Scientist: The target is RNA polymerase subunit sigma-24 from Exiguobacterium.

Target sequence: MEQRRRLVKRAQKGDEEAFITLMQHYESTLYGGALRMLRHEADVADVMQETVLLAYTKLHTLRDAEFLHTWLYRIMLNECHRLIRKRERETNVNGIIKETAVNDAYHLELDEAIHALAPMYREVVTLRYVMELTTREIADVLGTPEGTIKARLSRAREQLKQTYYRQERESV

Starting minibinder: MSIEYLVKKAKIKFKKSGSNPEEFIKFLSKFSSKGEIFYILLQLSDDIDDDVLVKLMRLVFKL

Predicted complex (target, then binder):
């Protein structure tokens, strides 16, 4: 914690090696989160690059190094939401842009299960279990009451359980 | 064997191991795929402290 606080202060003063060190620390978690929020590797790459660029230009606005992770993840989520909305508009305008769904449901892979969730549930599952935010931190990042976040997580787990049960029965 | 049997086996092991997340995931990995471990954790989620569940799920996503 103290080493991270020192790196933030150095990066805010223009130390580029300190900034790179900070981004390298979060890279795996940011990538894992973006991968579960988005469907395409090209979009994940775009979000990763844009997130680093925005962090570089805005780091001077971070007042407390303790909030670096939630501040950074909020930037990443905003970029994910922009791409998701863009993709949805393209689908609605064209009427039938559909990817052939991966239908190997009876050998359910974890990432497929996450992507099959409704967007609201996928988001909270990703933030909680992939990015390890607390329910209070998720509430702050999304601007949503903590009780609502807890309820969404419970509903998301139940939906995932039911998806698994249905697929188990059909694979017999 | 059956996923239901794996869930039962996992529940017994979890109670004995004292909830060490890394040891528990290592144990499950001997018998189960990544997706099966995820399913097992979902089935046990009501019996696991939320903070422990987060650590377990994070470990699964790293597999």
């Amino acid at each position: 914690m103290e080493q991270r606080r020192r790196l933030v202060k150095r990066a805010q003063k223009g130390d580029e090696e300190a900034f790179i060190t900070l981004m390298q620390h979060y890279e795996s978690t940011l990538y894992g989160g973006a991968l579960r929020m988005l469907r395409h590797e090209a979009d994940v790459a775009d979000v990763m690059q844009e997130t680093v660029l925005l962090a570089y230009t805005k780091l001077h606005t971070l007042r407390d190094a303790e909030f670096l992770h939630t501040w950074l993840y909020r930037i990443m989520l905003n970029e994910c939401h922009r791409l998701i909305r863009k993709r949805e508009r393209e689908t609605n305008v064209n009427g039938i842009i559909k990817e052939t769904a991966v239908n190997d449901a009876y050998h359910l892979e974890l990432d497929e299960a996450i992507h099959a969730l409704a967007p609201m549930y996928r988001e909270v599952v990703t933030l909680r279990y992939v990015m390890e935010l607390t329910t209070r931190e998720i509430a702050d990042v999304l601007g949503t009451p903590e009780g609502t976040i807890k309820a969404r997580l419970s509903r998301a787990r139940e939906q995932l359980k039911q998806t698994y049960y249905r697929q188990e029965r059909e694979s017999v | 064997m059956s996923i239901e049997y794996l869930v039962k086996k996992a529940k017994i092991k979890f109670k004995k191991s004292g909830s060490n997340p890394e040891e528990f995931i290592k144990f499950l990995s001997k018998f189960s795929s990544k997706g099966e471990i995820f399913y097992i954790l979902l089935q046990l989620s009501d019996d696991i402290d939320d903070d422990v569940l987060v650590k377990l799920m994070r470990l699964v996503f790293k597999l």

All structures and binding outcomes here are computed predictions, not measurements.

The first variant makes two binder replacements, I3Y and V54W. I3 rests against target E168, and V54 against target R128, Y129 and E132. What consequence do they have for binding?

Colleague: Predicted binding becomes weaker, so the starting design remains the current lead. Y3 hydrogen-bonds to target H107 and W54 to the backbone of target R128, but binder D51 loses its salt bridge to R128 and binder L53 leaves target Y129. The bulky tryptophan may displace its neighbours, though I3Y could share the blame.

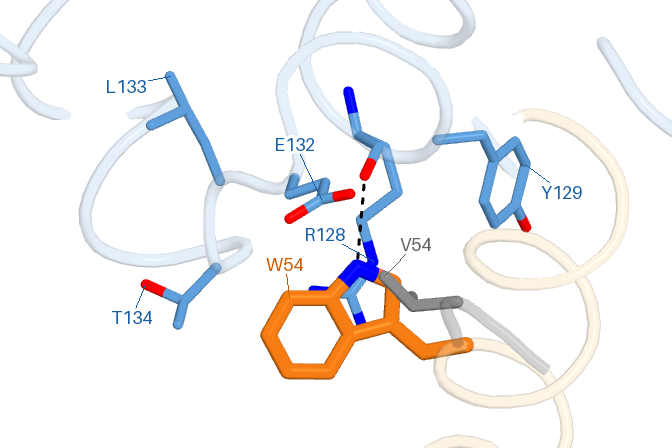
V54W near target R128, Y129 and E132, with the old side chain gray, the new one orange and target residues blue. Throughout, dashed lines are the polar contacts of just the one model drawn; the text goes by what most predictions agree on, which may be fewer bonds.

Scientist: Binder Y39 lies against target Y164, while Q43 grazes target K161. In which direction does binding move with Y39L and Q43M?

Colleague: No real change is predicted, and neither is kept. L39 still meets Y164 and M43 only grazes K161, so a smaller hydrophobic side chain seems sufficient at 39.

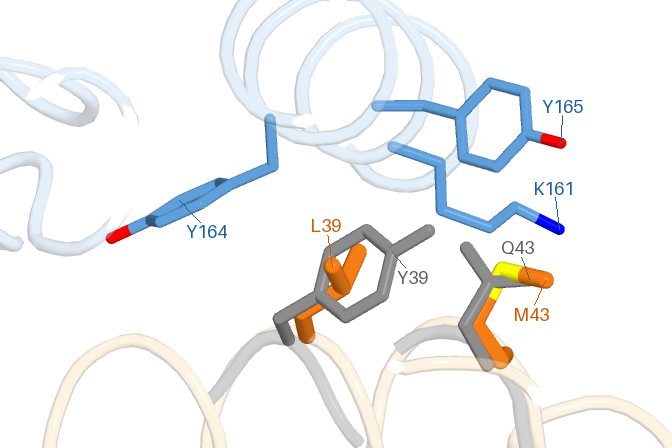
Y39L and Q43M beside target K161, Y164 and Y165.

Scientist: Binder L42 nestles against target R157, L160 and K161. How does L42F, together with V54I at the target's R128, Y129 and E132 patch, shift affinity?

Colleague: Predicted affinity drops sharply, and the binder has no reliable placement. Both replacements add bulk at existing contacts, so crowding is plausible, but either could be responsible.

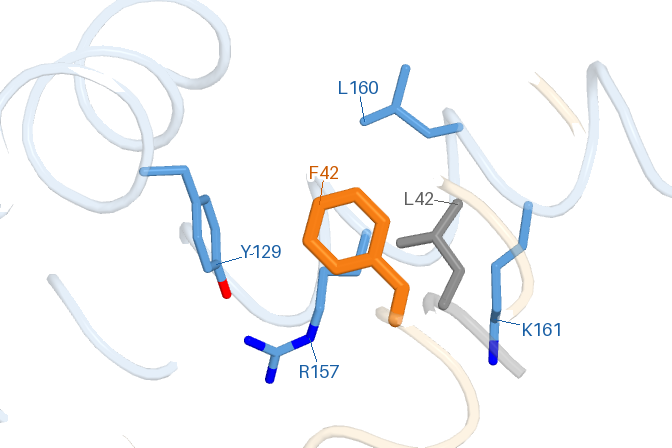
L42F among target Y129, R157, L160 and K161.

Scientist: Next come L42K, at that same leucine, and F61Y. Binder F61 touches target L110, I114, Y129 and V130. Do they sacrifice binding strength?

Colleague: Yes, a great deal in the prediction, and the binding mode becomes uncertain. Lysine brings a positive charge near target R157 and K161, while tyrosine brings a hydroxyl into a hydrophobic patch. Either could be costly.

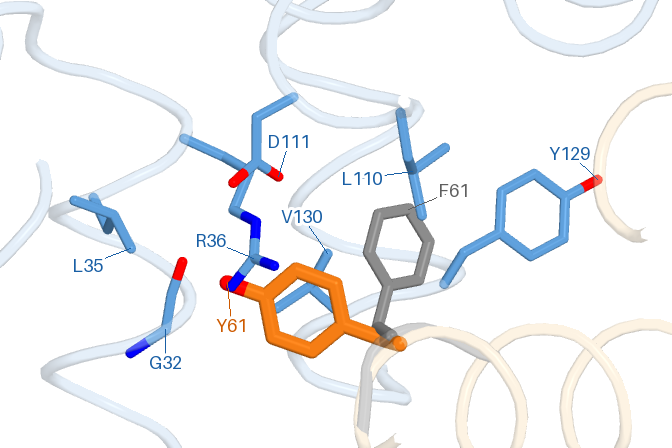
F61Y, laid onto the earlier design's pose, near target R36, L110, Y129 and V130.

Scientist: Is binding worse or better with I3M alone, replacing the binder isoleucine against target E168?

Colleague: Neither, by the prediction, so the lead stays. M3 only brushes E168, which suggests that contact contributes little.

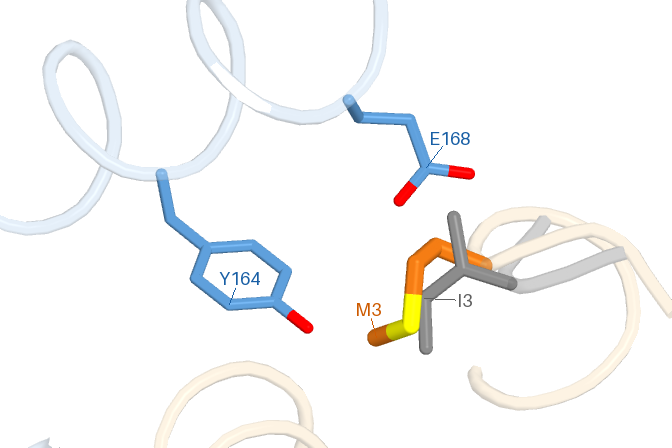
I3M beside target Y164 and E168.

Scientist: Binder D50 forms a salt bridge with target R128. Binder R58 hydrogen-bonds to target T29 and the V130 backbone, and leans on target E132. What follows from D50P with R58H?

Colleague: Predicted binding becomes stronger, and this variant is now the current lead. P50 gives up the salt bridge, while H58 keeps the V130 bond and trades T29 for a hydrogen bond to E132. Proline might steady the binder's fourth helix, or a shorter residue might suit 58, but the pair doesn't separate these ideas.

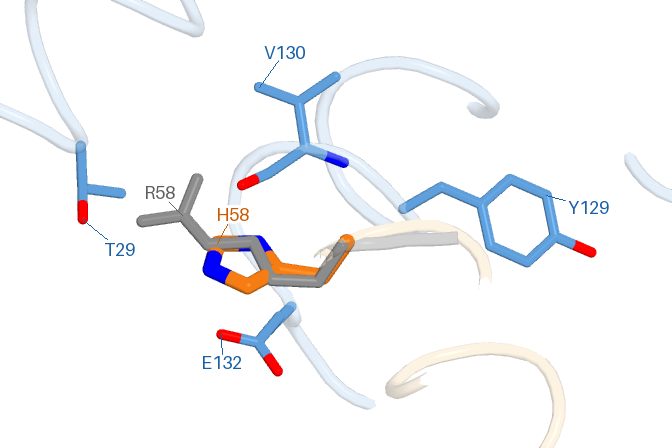
R58H among target T29, Y129, V130 and E132.

Scientist: Which way does binding go with H58A, replacing the histidine bonded to target V130 and E132?

Colleague: The modelled binding stays about level, and H58 is retained. Alanine loses both hydrogen bonds but still touches E132. Those bonds apparently add little, perhaps because water satisfies the same groups about as well.

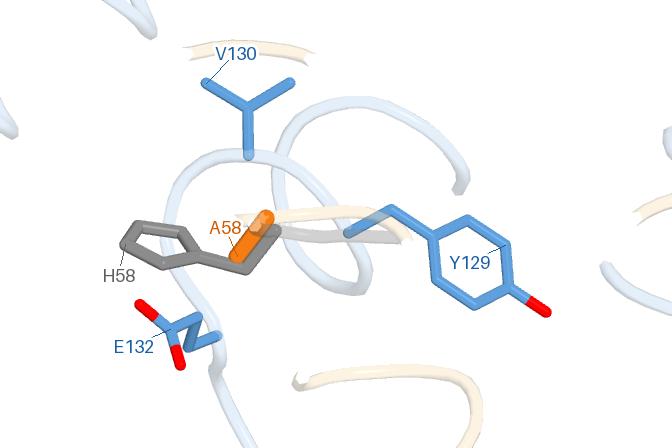
H58A beside target Y129, V130 and E132.

Scientist: Binder L42 contacts target R157, L160 and K161, and P50 is just within reach of target R128. Where do L42Y and P50E take affinity?

Colleague: Steeply downward in the prediction, with no dependable arrangement of the complex. The original design managed with an acid at 50, so I suspect the large ring at 42, although it isn't tested alone.

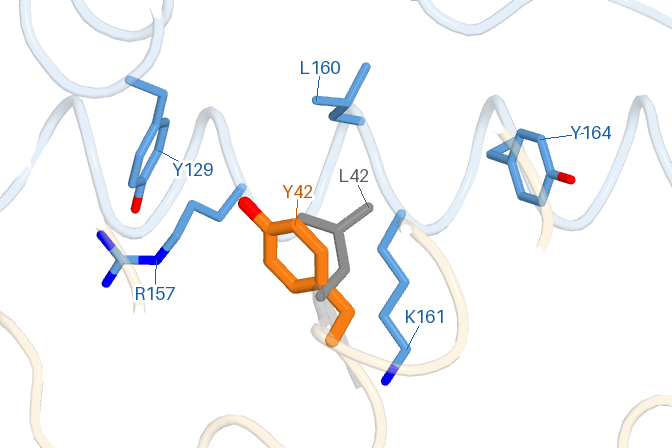
L42Y among target R157, L160, K161 and Y164.

Scientist: Do Y39F and Q43S cost any strength? The binder's tyrosine meets target Y164, and its glutamine skims target K161.

Colleague: No, predicted strength is preserved, and the lead is unchanged. F39 touches both K161 and Y164, while S43 remains marginal. The hydroxyl at 39 looks dispensable.

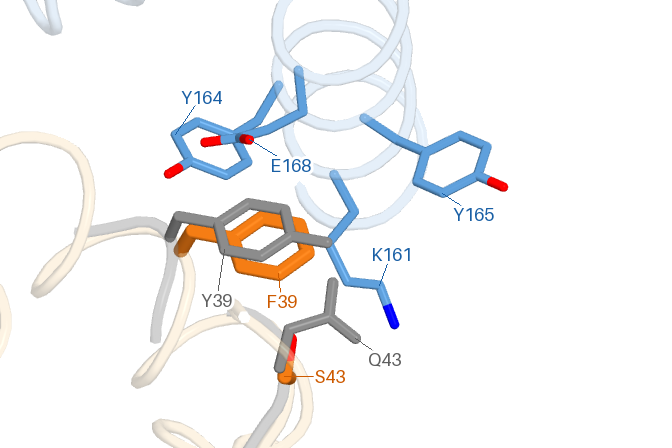
Y39F and Q43S near target K161, Y164 and Y165.

Scientist: Binder F38 sits against target L110 and L160. Is binding better or worse with F38D?

Colleague: Far worse, as modelled. D38 hydrogen-bonds to the L110 backbone and touches target Y164, but loses L160. Even new salt bridges from binder D46 to target R157 and K161 don't compensate. Replacing a ring between leucines with a charge probably sacrifices hydrophobic packing and strips water from a group that needs it.

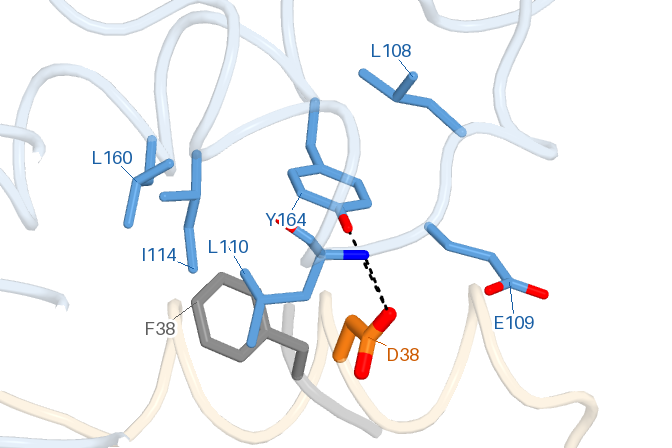
F38D near target L110, I114, L160 and Y164.

Scientist: What happens with F38Y, at that same contact with target L110 and L160, plus S33K, in a binder loop with no lasting target contact?

Colleague: Predicted binding becomes much weaker, and the binder's position is unresolved. The hydrophobic patch may reject even an added hydroxyl, though the loop replacement could also matter.

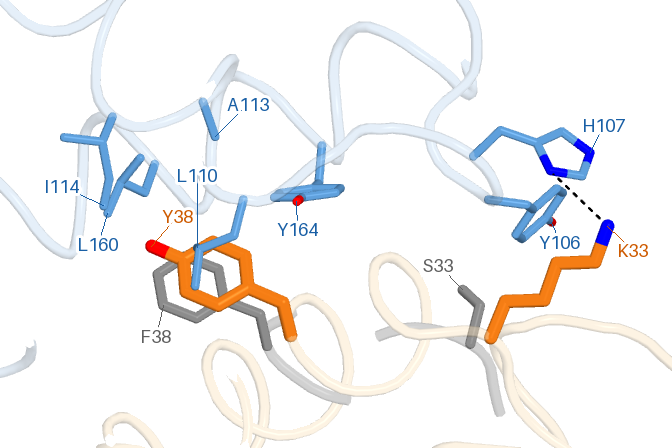
F38Y and S33K, with target L110, A113, I114 and L160.

Scientist: Binder Q43 grazes target K161, and D51 pairs with target R128. In which direction do Q43F and D51E move binding?

Colleague: Upward: predicted binding improves, and both enter the current lead. F43 lies against target K161, Y164 and Y165, while E51 maintains the salt bridge. The ring plausibly covers surface that methionine and serine left open, but the longer acid may contribute too.

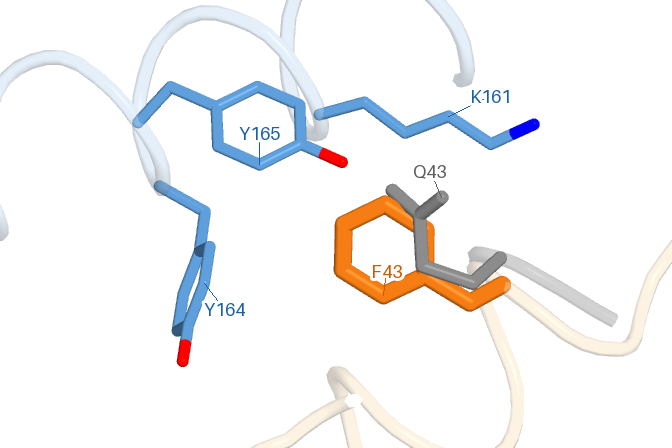
Q43F beside target K161, Y164 and Y165.

Scientist: Binder G35 has no steady contact with the target. How would G35Y shift affinity?

Colleague: Affinity is expected to rise, and Y35 joins the current lead. It fits against target E109, L110 and Y164 and hydrogen-bonds to target Q167. Binder Y39 also gains contact with target L160, including a hydrogen bond to its backbone. This single replacement earns the credit, probably by filling empty space, and tyrosine also suits a helix better than glycine does.

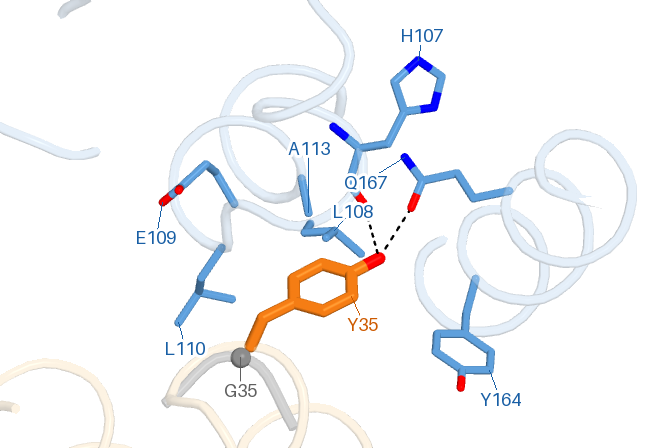
G35Y among target E109, L110, Y164 and Q167.

Scientist: In this lead, binder H58 bonds to target V130 and E132, and its backbone to that of target Y129. Does H58A give up strength here?

Colleague: No, the computed strength holds, and the lead keeps histidine. A58 retains the backbone bond, which needs no particular side chain, and still touches E132. The other bonds again seem optional.

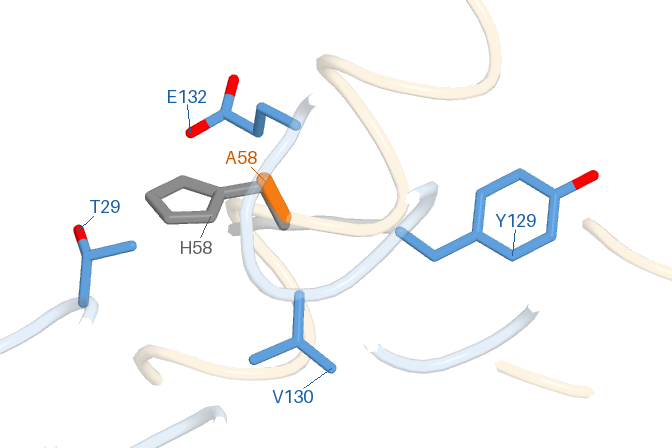
H58A near target T29, Y129, V130 and E132.

Scientist: Binder K11 makes no regular target contact, while Y39 touches target L160 and Y164 and bonds to the L160 backbone. Is binding worse or better with K11E and Y39M?

Colleague: About the same in the prediction, so neither is adopted. E11 stays clear of the target. M39 loses the hydrogen bond but rests against target K161 and Y164, suggesting that hydrophobic coverage is enough here.

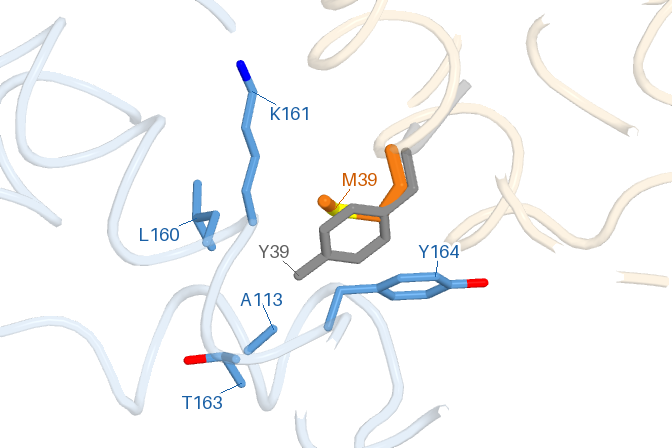
Y39M near target L160, K161 and Y164.

Scientist: Binder I3 now touches target Y164, and L42 still meets target R157, L160 and K161. What is the effect of I3M with L42V?

Colleague: Predicted binding is essentially unchanged, as is the lead. M3 keeps Y164. V42 holds L160 and K161 but releases R157, which gains a hydrogen bond from binder S45. Position 42 seems to accept a smaller aliphatic residue, whereas every variant with a ring or charge there fares badly.

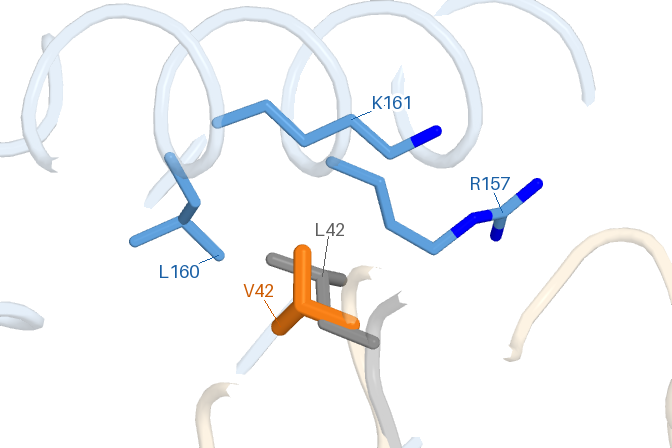
L42V beside target R157, L160 and K161.

Scientist: Binder F38 contacts target L110 and L160, and S45 lightly touches target R157 and K161. Which way does binding move with F38L and S45Y?

Colleague: Far downward in the prediction. Y45 lies against R157 and hydrogen-bonds to it, but L38 no longer reaches L160, and binder L53 loses target Y129. Hydrophobicity alone may not suffice at 38 without phenylalanine's reach, although Y45 could also be disturbing the fit.

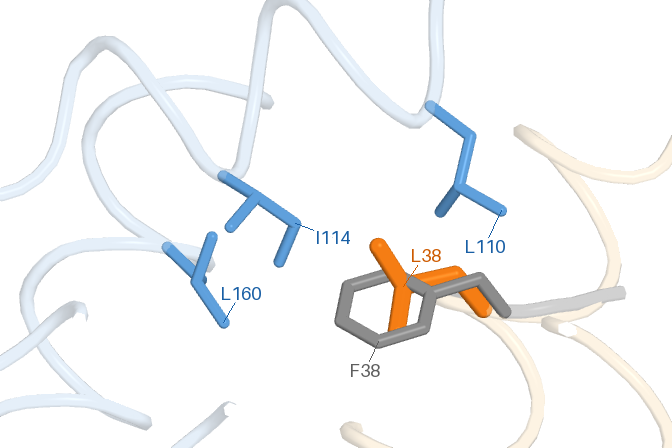
F38L near target L110, I114 and L160.

Scientist: How does affinity shift if Y39M and H58A are combined? Binder Y39 bonds to target L160 and touches Y164, and H58 bonds to target Y129, V130 and E132.

Colleague: Predicted affinity hardly moves, so the lead stands. M39 meets target K161 and Y164, and A58 keeps its backbone bond to Y129 and contact with E132. The side-chain hydrogen bonds at both positions appear expendable even together.

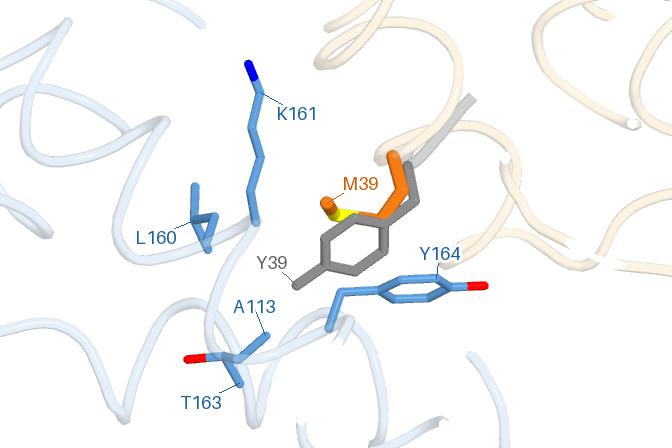
Y39M with target L160, K161, T163 and Y164.

Scientist: Binder K62 only skims target S28. Does K62R sacrifice strength?

Colleague: No, strength is predicted to hold, and K62 stays. Arginine makes no persistent target contact, so this position probably lies at the fringe of the interface.

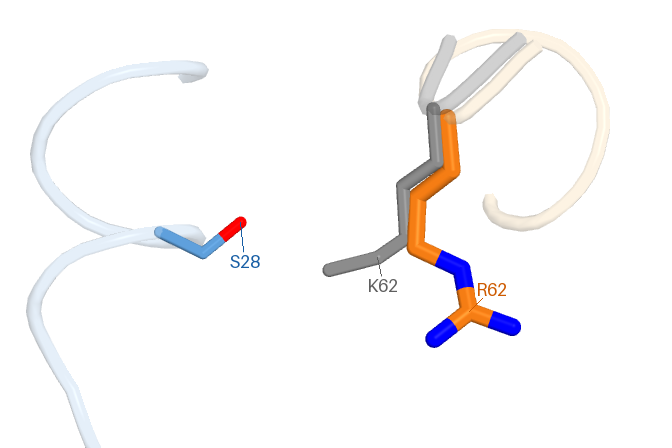
K62R near target S28.

Scientist: Which design is best overall?

Colleague: The one carrying G35Y, Q43F, D50P, D51E and R58H. It is predicted to bind far better than the starting design, with a confidently modelled interface.

Final sequence: MSIEYLVKKAKIKFKKSGSNPEEFIKFLSKFSSKYEIFYILLFLSDDIDPEVLVKLMHLVFKL

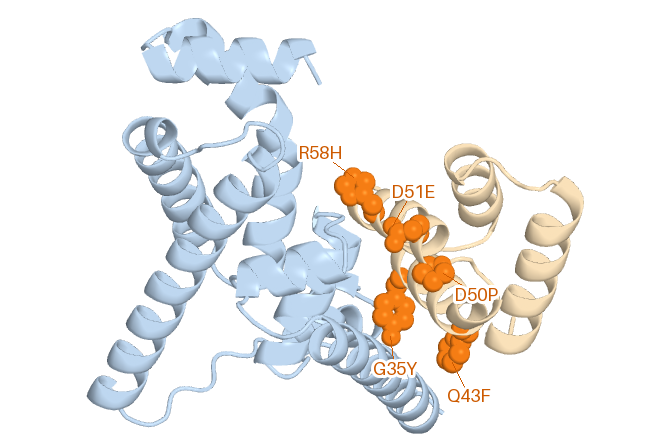
The final complex, with the target pale blue, the binder pale orange and side chains that differ from the start as orange spheres.

Scientist: What does this target want from a binder?

Colleague: The predictions favor hydrophobic coverage from two binder helices. On the third helix, they favor phenylalanine at 38 against target L110 and L160, and a modest aliphatic residue at 42 against target L160 and K161. Around these, tyrosine at 35 reaches target L110, Y164 and Q167, and phenylalanine at 43 covers target K161, Y164 and Y165. Position 39 accepts several hydrophobic side chains.

On the fourth helix, binder L53, V54, M57 and F61 gather around target Y129, with F61 extending to target L110, I114 and V130. The favored design also has an acid at 51 facing target R128 and proline at 50. Histidine and alanine both serve at 58.

The clearest thing to avoid is an acid at 38. Other substitutes there, rings or lysine at 42, more bulk at 54 and a hydroxyl at 61 also look unfavorable, though that evidence comes from paired replacements. Extra hydrogen bonds and salt bridges do not appear to make up for lost hydrophobic fit.